A tryptophan on a strand of the target lies where the CDR2 and CDR3 loops of a nanobody meet, offering its broad indole ring to both. The target is an (S)-ureidoglycine aminohydrolase cupin domain-containing protein from flowering plants.

Target sequence: MASSTTESSSSSNLRIVVQKNPSESQLNELGIKSWPKWGCSPGKYQLKFDAQETCYLLRGKVKVYPKNSSDETVEFGAGDLVIIPKGLSCTWDVSVAVDKHYKFDSS

Starting nanobody: EVQLVESGGGLVQPGGSLRLSCVGSGRGINKYPRGWYRQAPGQEPEFLARIIGLAVTIYADSVKGRFTISRDLAKSTVYLQMDYLKPEDTAVYYCNAQKDLDDPPAWGQGTQVTVSS

Backbone model:
Amino acid sequence: MASSTTESSSSSNLRIVVQKNPSESQLNELGIKSWPKWGCSPGKYQLKFDAQETCYLLRGKVKVYPKNSSDETVEFGAGDLVIIPKGLSCTWDVSVAVDKHYKFDSS
Amino acid sequence: EVQLVESGGGLVQPGGSLRLSCVGSGRGINKYPRGWYRQAPGQEPEFLARIIGLAVTIYADSVKGRFTISRDLAKSTVYLQMDYLKPEDTAVYYCNAQKDLDDPPAWGQGTQVTVSS
Repeated sequence: MASSTTESSSSSNLRIVVQKNPSESQLNELGIKSWPKWGCSPGKYQLKFDAQETCYLLRGKVKVYPKNSSDETVEFGAGDLVIIPKGLSCTWDVSVAVDKHYKFDSS
Repeated sequence: EVQLVESGGGLVQPGGSLRLSCVGSGRGINKYPRGWYRQAPGQEPEFLARIIGLAVTIYADSVKGRFTISRDLAKSTVYLQMDYLKPEDTAVYYCNAQKDLDDPPAWGQGTQVTVSS
């Protein structure tokens, strides 16, 4: 049922959600420390998400340019909990190397 | 003991294409993010592409539109399709499996790609 058959190239409903500085109790309830980790060096990257990703940044500074809306630049960094929707294509401009916990939700 | 073996390199003319393969083995190989890097002599390794599960593909901006990463989970194999090759693409190409960030990644031994007329 949770398939990737619904895709919108011009929809504004593909929104990145950023929660600044979630509490330690929230992070513990989510189980962040058991999630796999991922990282990248500074640079520009092209990303496509075929599943929703929830991630928590331990390090990093990122400016995200969604390809569907040039006016909806999103920024996040260390200490942020970020939800990235399934179907998003975007550019990440990484100014401080990223180190984050992540998991995917459409399984 | 994750092990990775690259193949598919060779000599190709400018404007040509190559498809690199990276066969993986070992515990958990299908769960790990897999990536491609290249290194020319005297240069730092350059990130090219990564695939995480079947959920996220990531490309360095410098290869956008020319390189495509994909994987076949049944064969534990990751591919790099390289199109419109230029002499500047000449390098040894490496694949890796990024276990935990606290663990060193596993690397293959590399495959040479030479783009020359």

All structures and binding effects here come from a model's assessment of the interface, and none is measured. Residues are numbered sequentially along each chain, not by an antibody scheme.

At the start, binder Arg50, Ile52, Ile58 and Leu101 surround that tryptophan, target Trp38. Binder residues 55, 57, 59 and 61 pair their backbone with the target strand running from Lys44 toward Asp50. Each mutant is built on the best design so far, the incumbent, and compared with it.

D102F replaces a CDR3 aspartate that forms a salt bridge with target Lys37. Predicted binding is stronger, and the mutant becomes the incumbent. Phe102 packs on Lys37, while binder Asp100 gains a hydrogen bond to that lysine's backbone. Binder Gln98 reaches Trp38 as Ile58 leaves it, and Ala55 adds a backbone hydrogen bond to target Ala51. An exposed salt bridge is often worth little, and covering the lysine's hydrocarbon stem may seat the loop better.

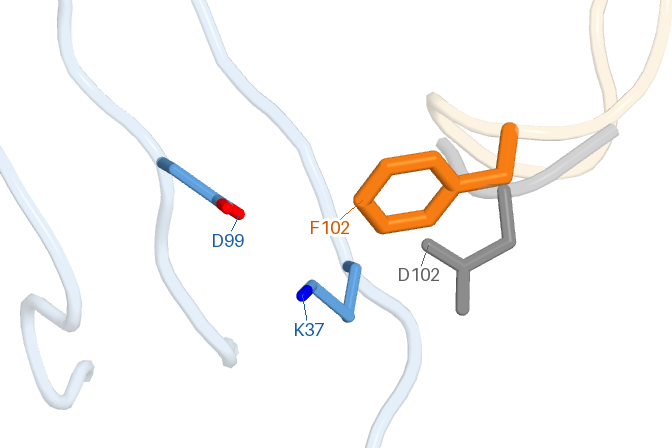
D102F beside target Lys37 and Asp99, with the old side chain gray, the new one orange and target residues blue. These views use one predicted model apiece and draw its polar contacts as dashes; a bond that most other predictions lack is treated as absent in the text.

V56D changes a CDR2 valine that rests against target Phe49 and Phe104. The predicted loss is large. The model cannot place this nanobody with confidence, plausibly because a carboxylate is a poor substitute for a snug hydrocarbon group against aromatic rings.

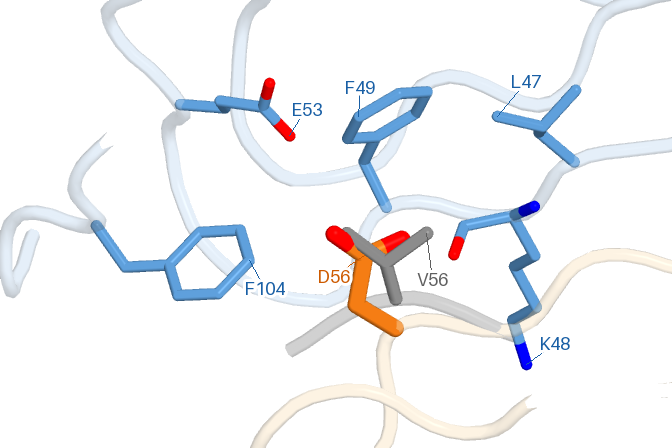
V56D laid onto the incumbent's pose, near target Phe49 and Phe104.

V56A trims the same valine to a methyl group. This is predicted to diminish binding sharply. No reliable pose emerges, which suggests that being nonpolar is not enough and the space must also be filled.

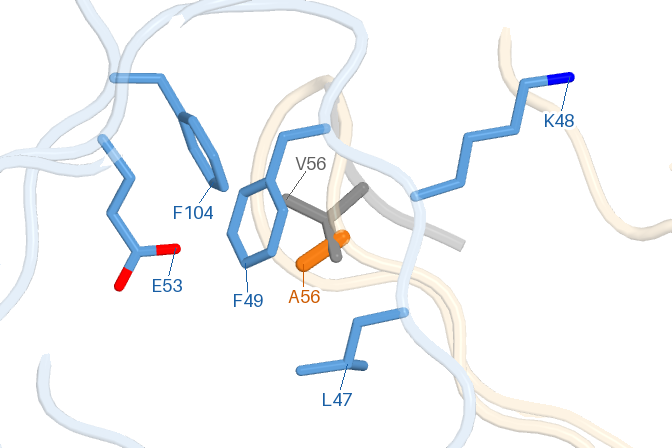
V56A with target Leu47, Phe49 and Phe104.

L101I alters a CDR3 leucine that packs on target Trp38 and makes a backbone hydrogen bond with Lys37. It is predicted to be harmless but no improvement, so leucine stays. The isoleucine lies against Trp38 and Gly39 without that hydrogen bond; an aliphatic group of equal size apparently serves about as well.

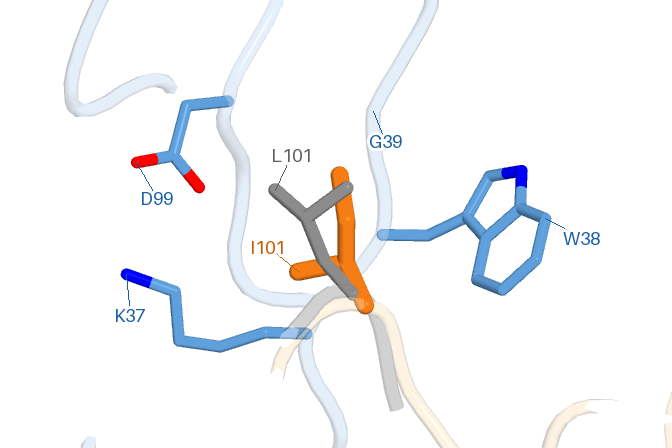
L101I with target Lys37, Trp38, Gly39 and Asp99.

T57L replaces a CDR2 threonine whose backbone bonds to that of target Lys48. It is expected to hurt badly. The complex becomes too uncertain to read, so the contacts give no explanation, though leucine may suit the charged surroundings of target Lys48 and Asp50 poorly.

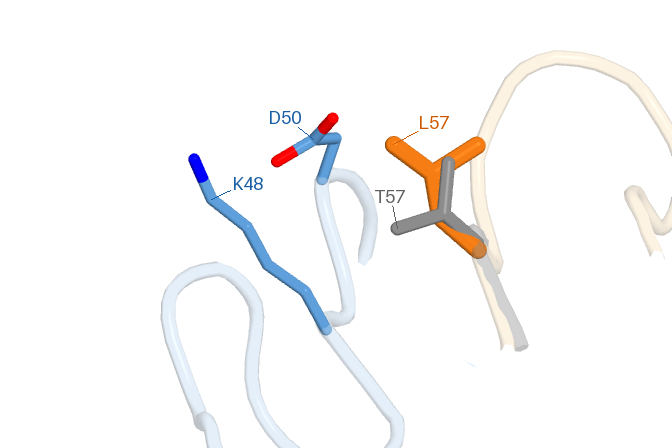
T57L next to target Lys48 and Asp50.

V56I adds a carbon to the valine facing target Phe49 and Phe104. Predicted binding is far weaker. Even this conservative replacement leaves no dependable pose, hinting that the pocket has little spare room.

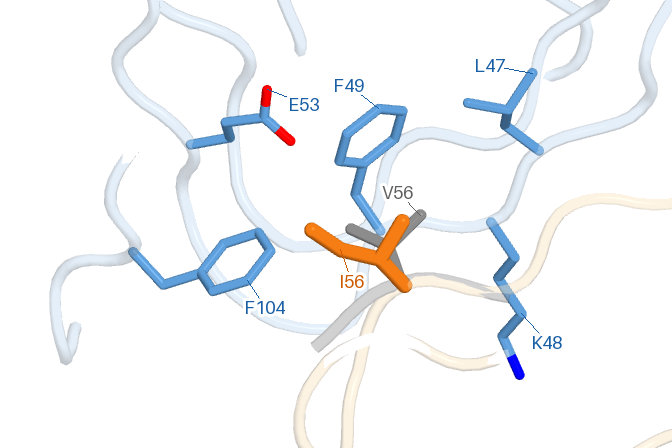
V56I superposed on the incumbent's pose, near target Phe49 and Phe104.

L101V shortens the leucine that contacts target Lys37 and Trp38. The result is a predicted loss. Valine only grazes Trp38 and Gly39, and neighboring binder Asp100 loses its hydrogen bond and packing with Lys37. The shorter side chain seems unable to hold the loop in place.

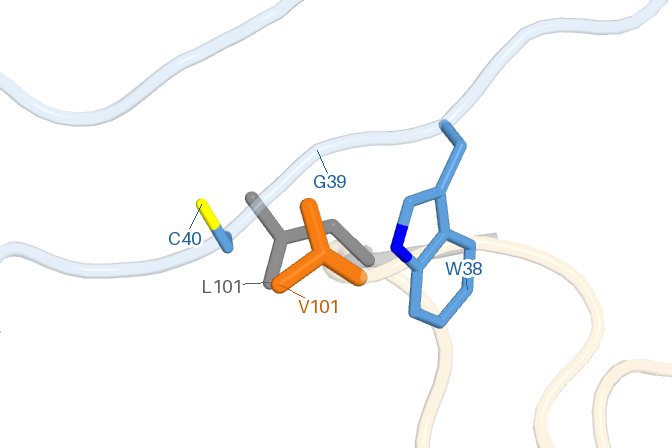
L101V with target Trp38, Gly39 and Cys40, the earlier binder laid onto the new pose.

T57E puts an acid in place of the threonine paired with the backbone of target Lys48. It is predicted to boost binding, and this mutant takes over as incumbent, carrying Phe102 with it. Glu57 keeps the backbone hydrogen bond and adds packing on Lys48. A long polar side chain of opposite charge probably complements the lysine well enough to offset the like charge of nearby target Asp50.

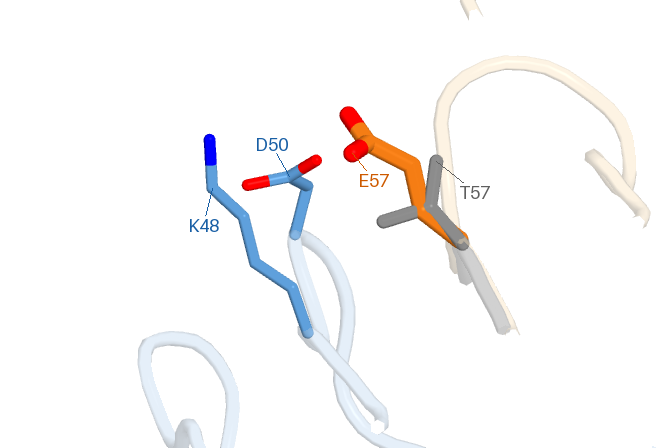
T57E alongside target Lys48 and Asp50.

L101Y brings a ring to the position where leucine now packs on target Lys37, Trp38 and Gly39 and bonds to the Lys37 backbone. Predicted binding is weaker. Tyrosine touches the same residues, but the backbone bond disappears, as do the contacts of binder Asp100 with Lys37. Extra bulk appears to unsettle the loop much as too little does.

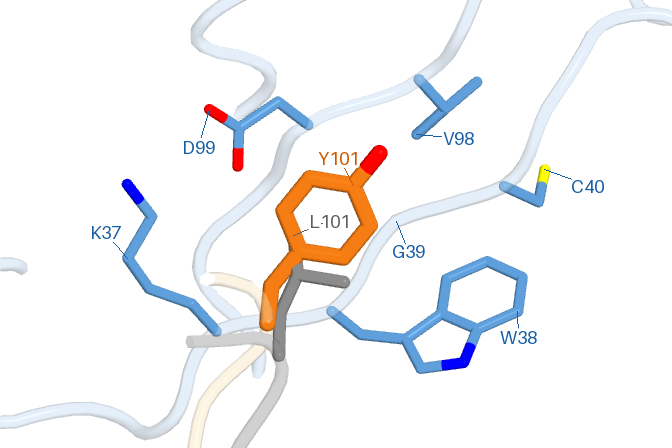
L101Y among target Lys37, Trp38, Gly39 and Asp99.

Q98I replaces the CDR3 glutamine lying against target Trp38. It is predicted to be very harmful. Isoleucine finds no lasting contact with the target, and both Asp100 and Leu101 of the binder lose their hydrogen bonds to Lys37, although Ile58 returns to Trp38. The longer, unbranched glutamine may both reach the ring and support the shape of CDR3.

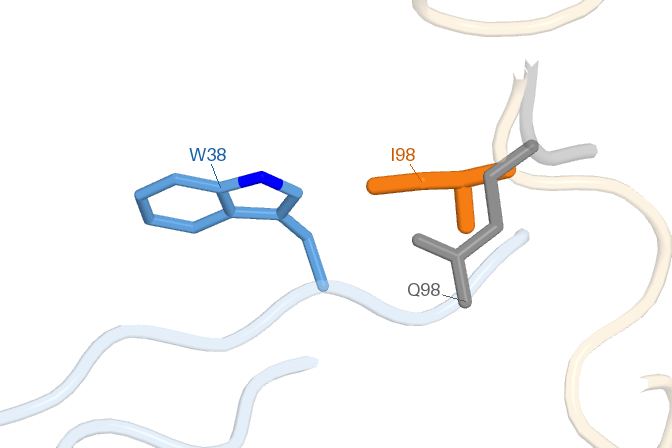
Q98I near target Trp38.

I52F enlarges a CDR2 isoleucine that packs on target Phe104. A large predicted loss follows. No convincing arrangement of the complex remains, perhaps because the rigid ring crowds the target's aromatic patch.

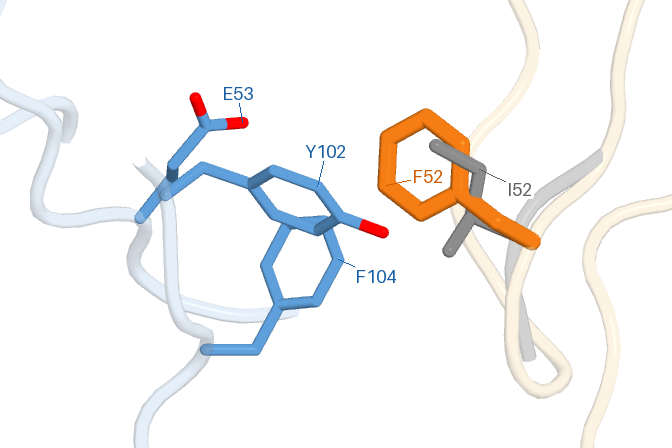
I52F placed on the incumbent's pose, with target Glu53, Tyr102 and Phe104.

V56F sets an aromatic ring where valine meets target Phe49 and Phe104. This is expected to hurt greatly. The pose is again unresolved. With smaller, larger and charged replacements all disfavored, the pocket seems to select for valine's particular shape.

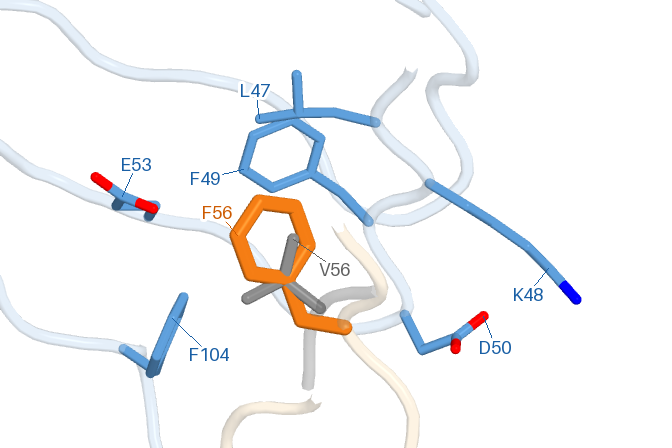
V56F overlaid on the incumbent's pose, near target Phe49 and Phe104.

A55W replaces a CDR2 alanine that touches target Phe104 and makes backbone hydrogen bonds with Asp50 and Ala51. Predicted binding is much weaker. The indole packs on target Ala51, Phe104 and Ser106, but the backbone bond to Ala51 is gone. Binder Ile58 regains Trp38, while Gln98 leaves it and Asp100 releases Lys37. The bulky ring may tilt the nanobody, buying local contact at the expense of CDR3.

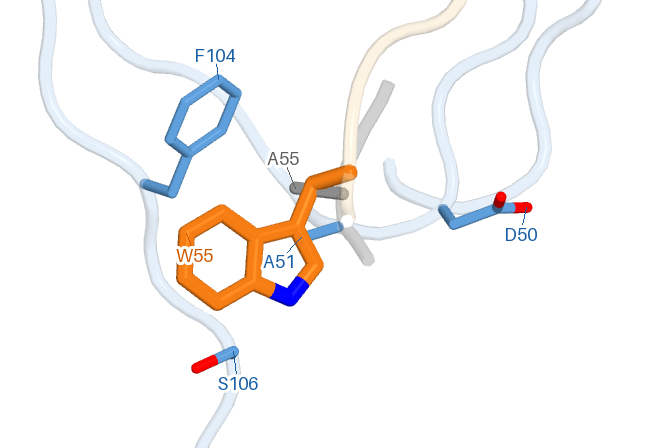
A55W with target Asp50, Ala51, Phe104 and Ser106.

Y59R changes a CDR2 tyrosine that packs on target Gln46 and pairs with its backbone. The replacement is predicted to diminish binding severely. The model settles on no trustworthy pose. Arginine could in principle make the same backbone bond, so the ring itself probably matters.

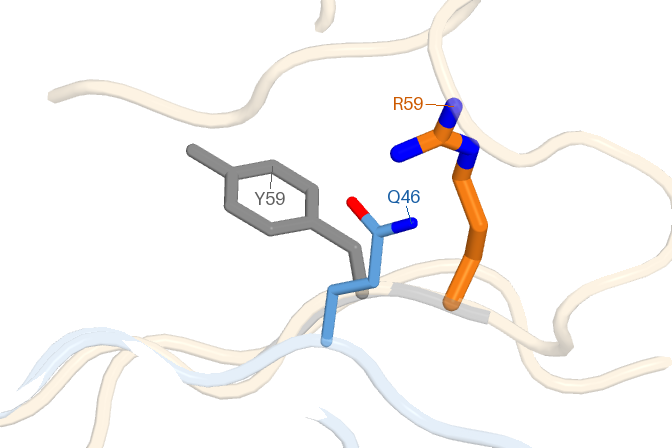
Y59R beside target Gln46.

I58Y replaces the CDR2 isoleucine nestled against target Tyr45 and Leu47. It brings a large predicted loss. The binding mode becomes uncertain, possibly because a tyrosine wedged here would keep the paired strands apart.

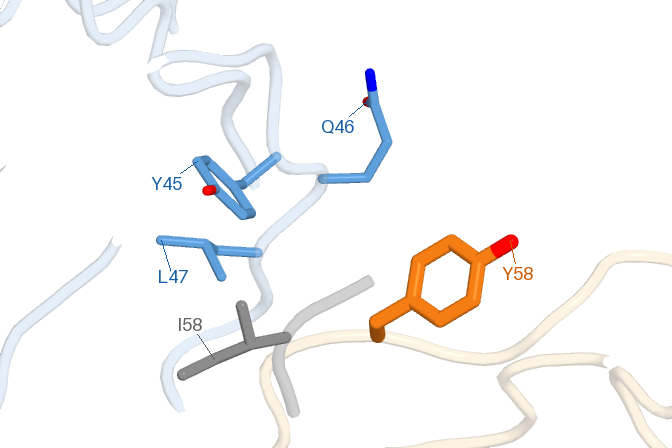
I58Y with target Tyr45, Gln46 and Leu47.

L54M swaps a CDR2 leucine that only brushes target Asp50. Predicted binding is essentially unchanged, and the incumbent stands. Methionine makes equally faint contact, as fits a position on the rim of the interface.

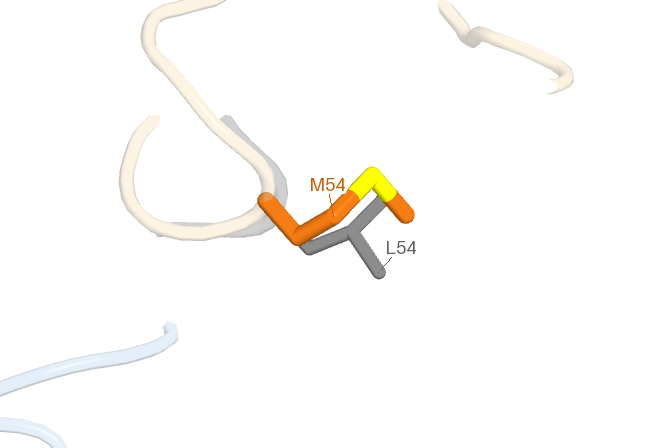
L54M, with no target residue close enough to be drawn.

Y59L puts an aliphatic side chain in place of the tyrosine lying on target Gln46. It is predicted to be very harmful. As with arginine, the nanobody cannot be positioned reliably. The flat ring may be needed to cover Gln46 or to steady the binder's own strand.

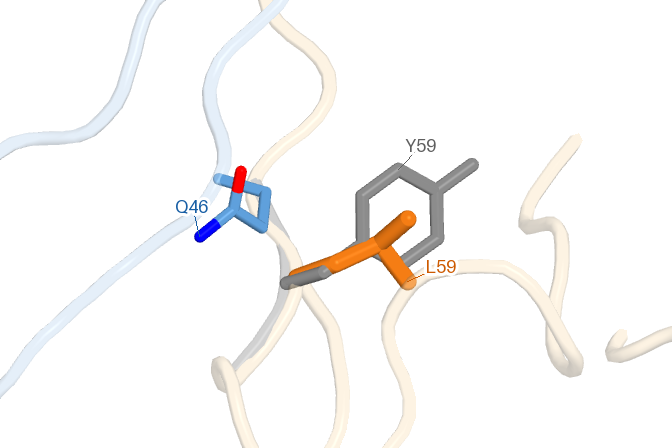
Y59L beside target Gln46.

The best design overall is T57E/D102F. Its predicted binding is far stronger than that of the starting nanobody, and its interface is modelled with confidence.

Final sequence: EVQLVESGGGLVQPGGSLRLSCVGSGRGINKYPRGWYRQAPGQEPEFLARIIGLAVEIYADSVKGRFTISRDLAKSTVYLQMDYLKPEDTAVYYCNAQKDLFDPPAWGQGTQVTVSS

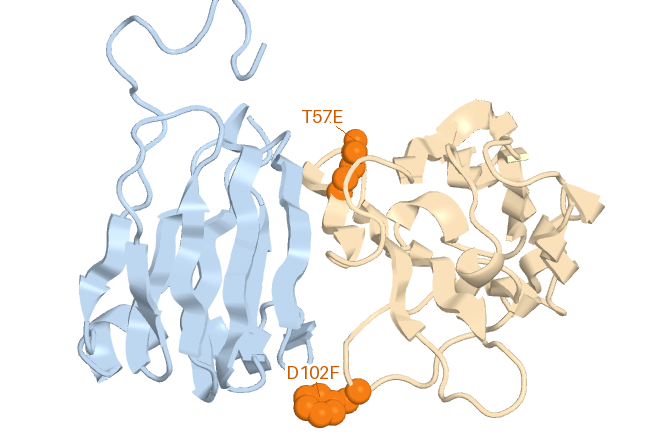
The final complex, target pale blue and binder pale orange, with the side chains that differ from the start as orange spheres.

For this target, the predictions favor a binder that pairs backbone with the stretch from Lys44 to Ala51, using its residues 55, 57, 59 and 61. Compact nonpolar side chains suit the target's hydrophobic patch: Val56 against Phe49 and Phe104, Ile52 and Ala55 against Phe104, and Ile58 against Tyr45 and Leu47. Along the same strand, the model prefers a glutamate at binder position 57 beside target Lys48 and a tyrosine at 59 over Gln46. Position 54 accepts leucine or methionine.

In CDR3, the predictions favor Gln98 on target Trp38, leucine or isoleucine at 101, and phenylalanine rather than aspartate at 102 against target Lys37. They argue against large rings at binder positions 52, 55, 56, 58 and 101, any of the tested departures from Val56 or Tyr59, leucine at 57, and replacements that pull Asp100 away from target Lys37.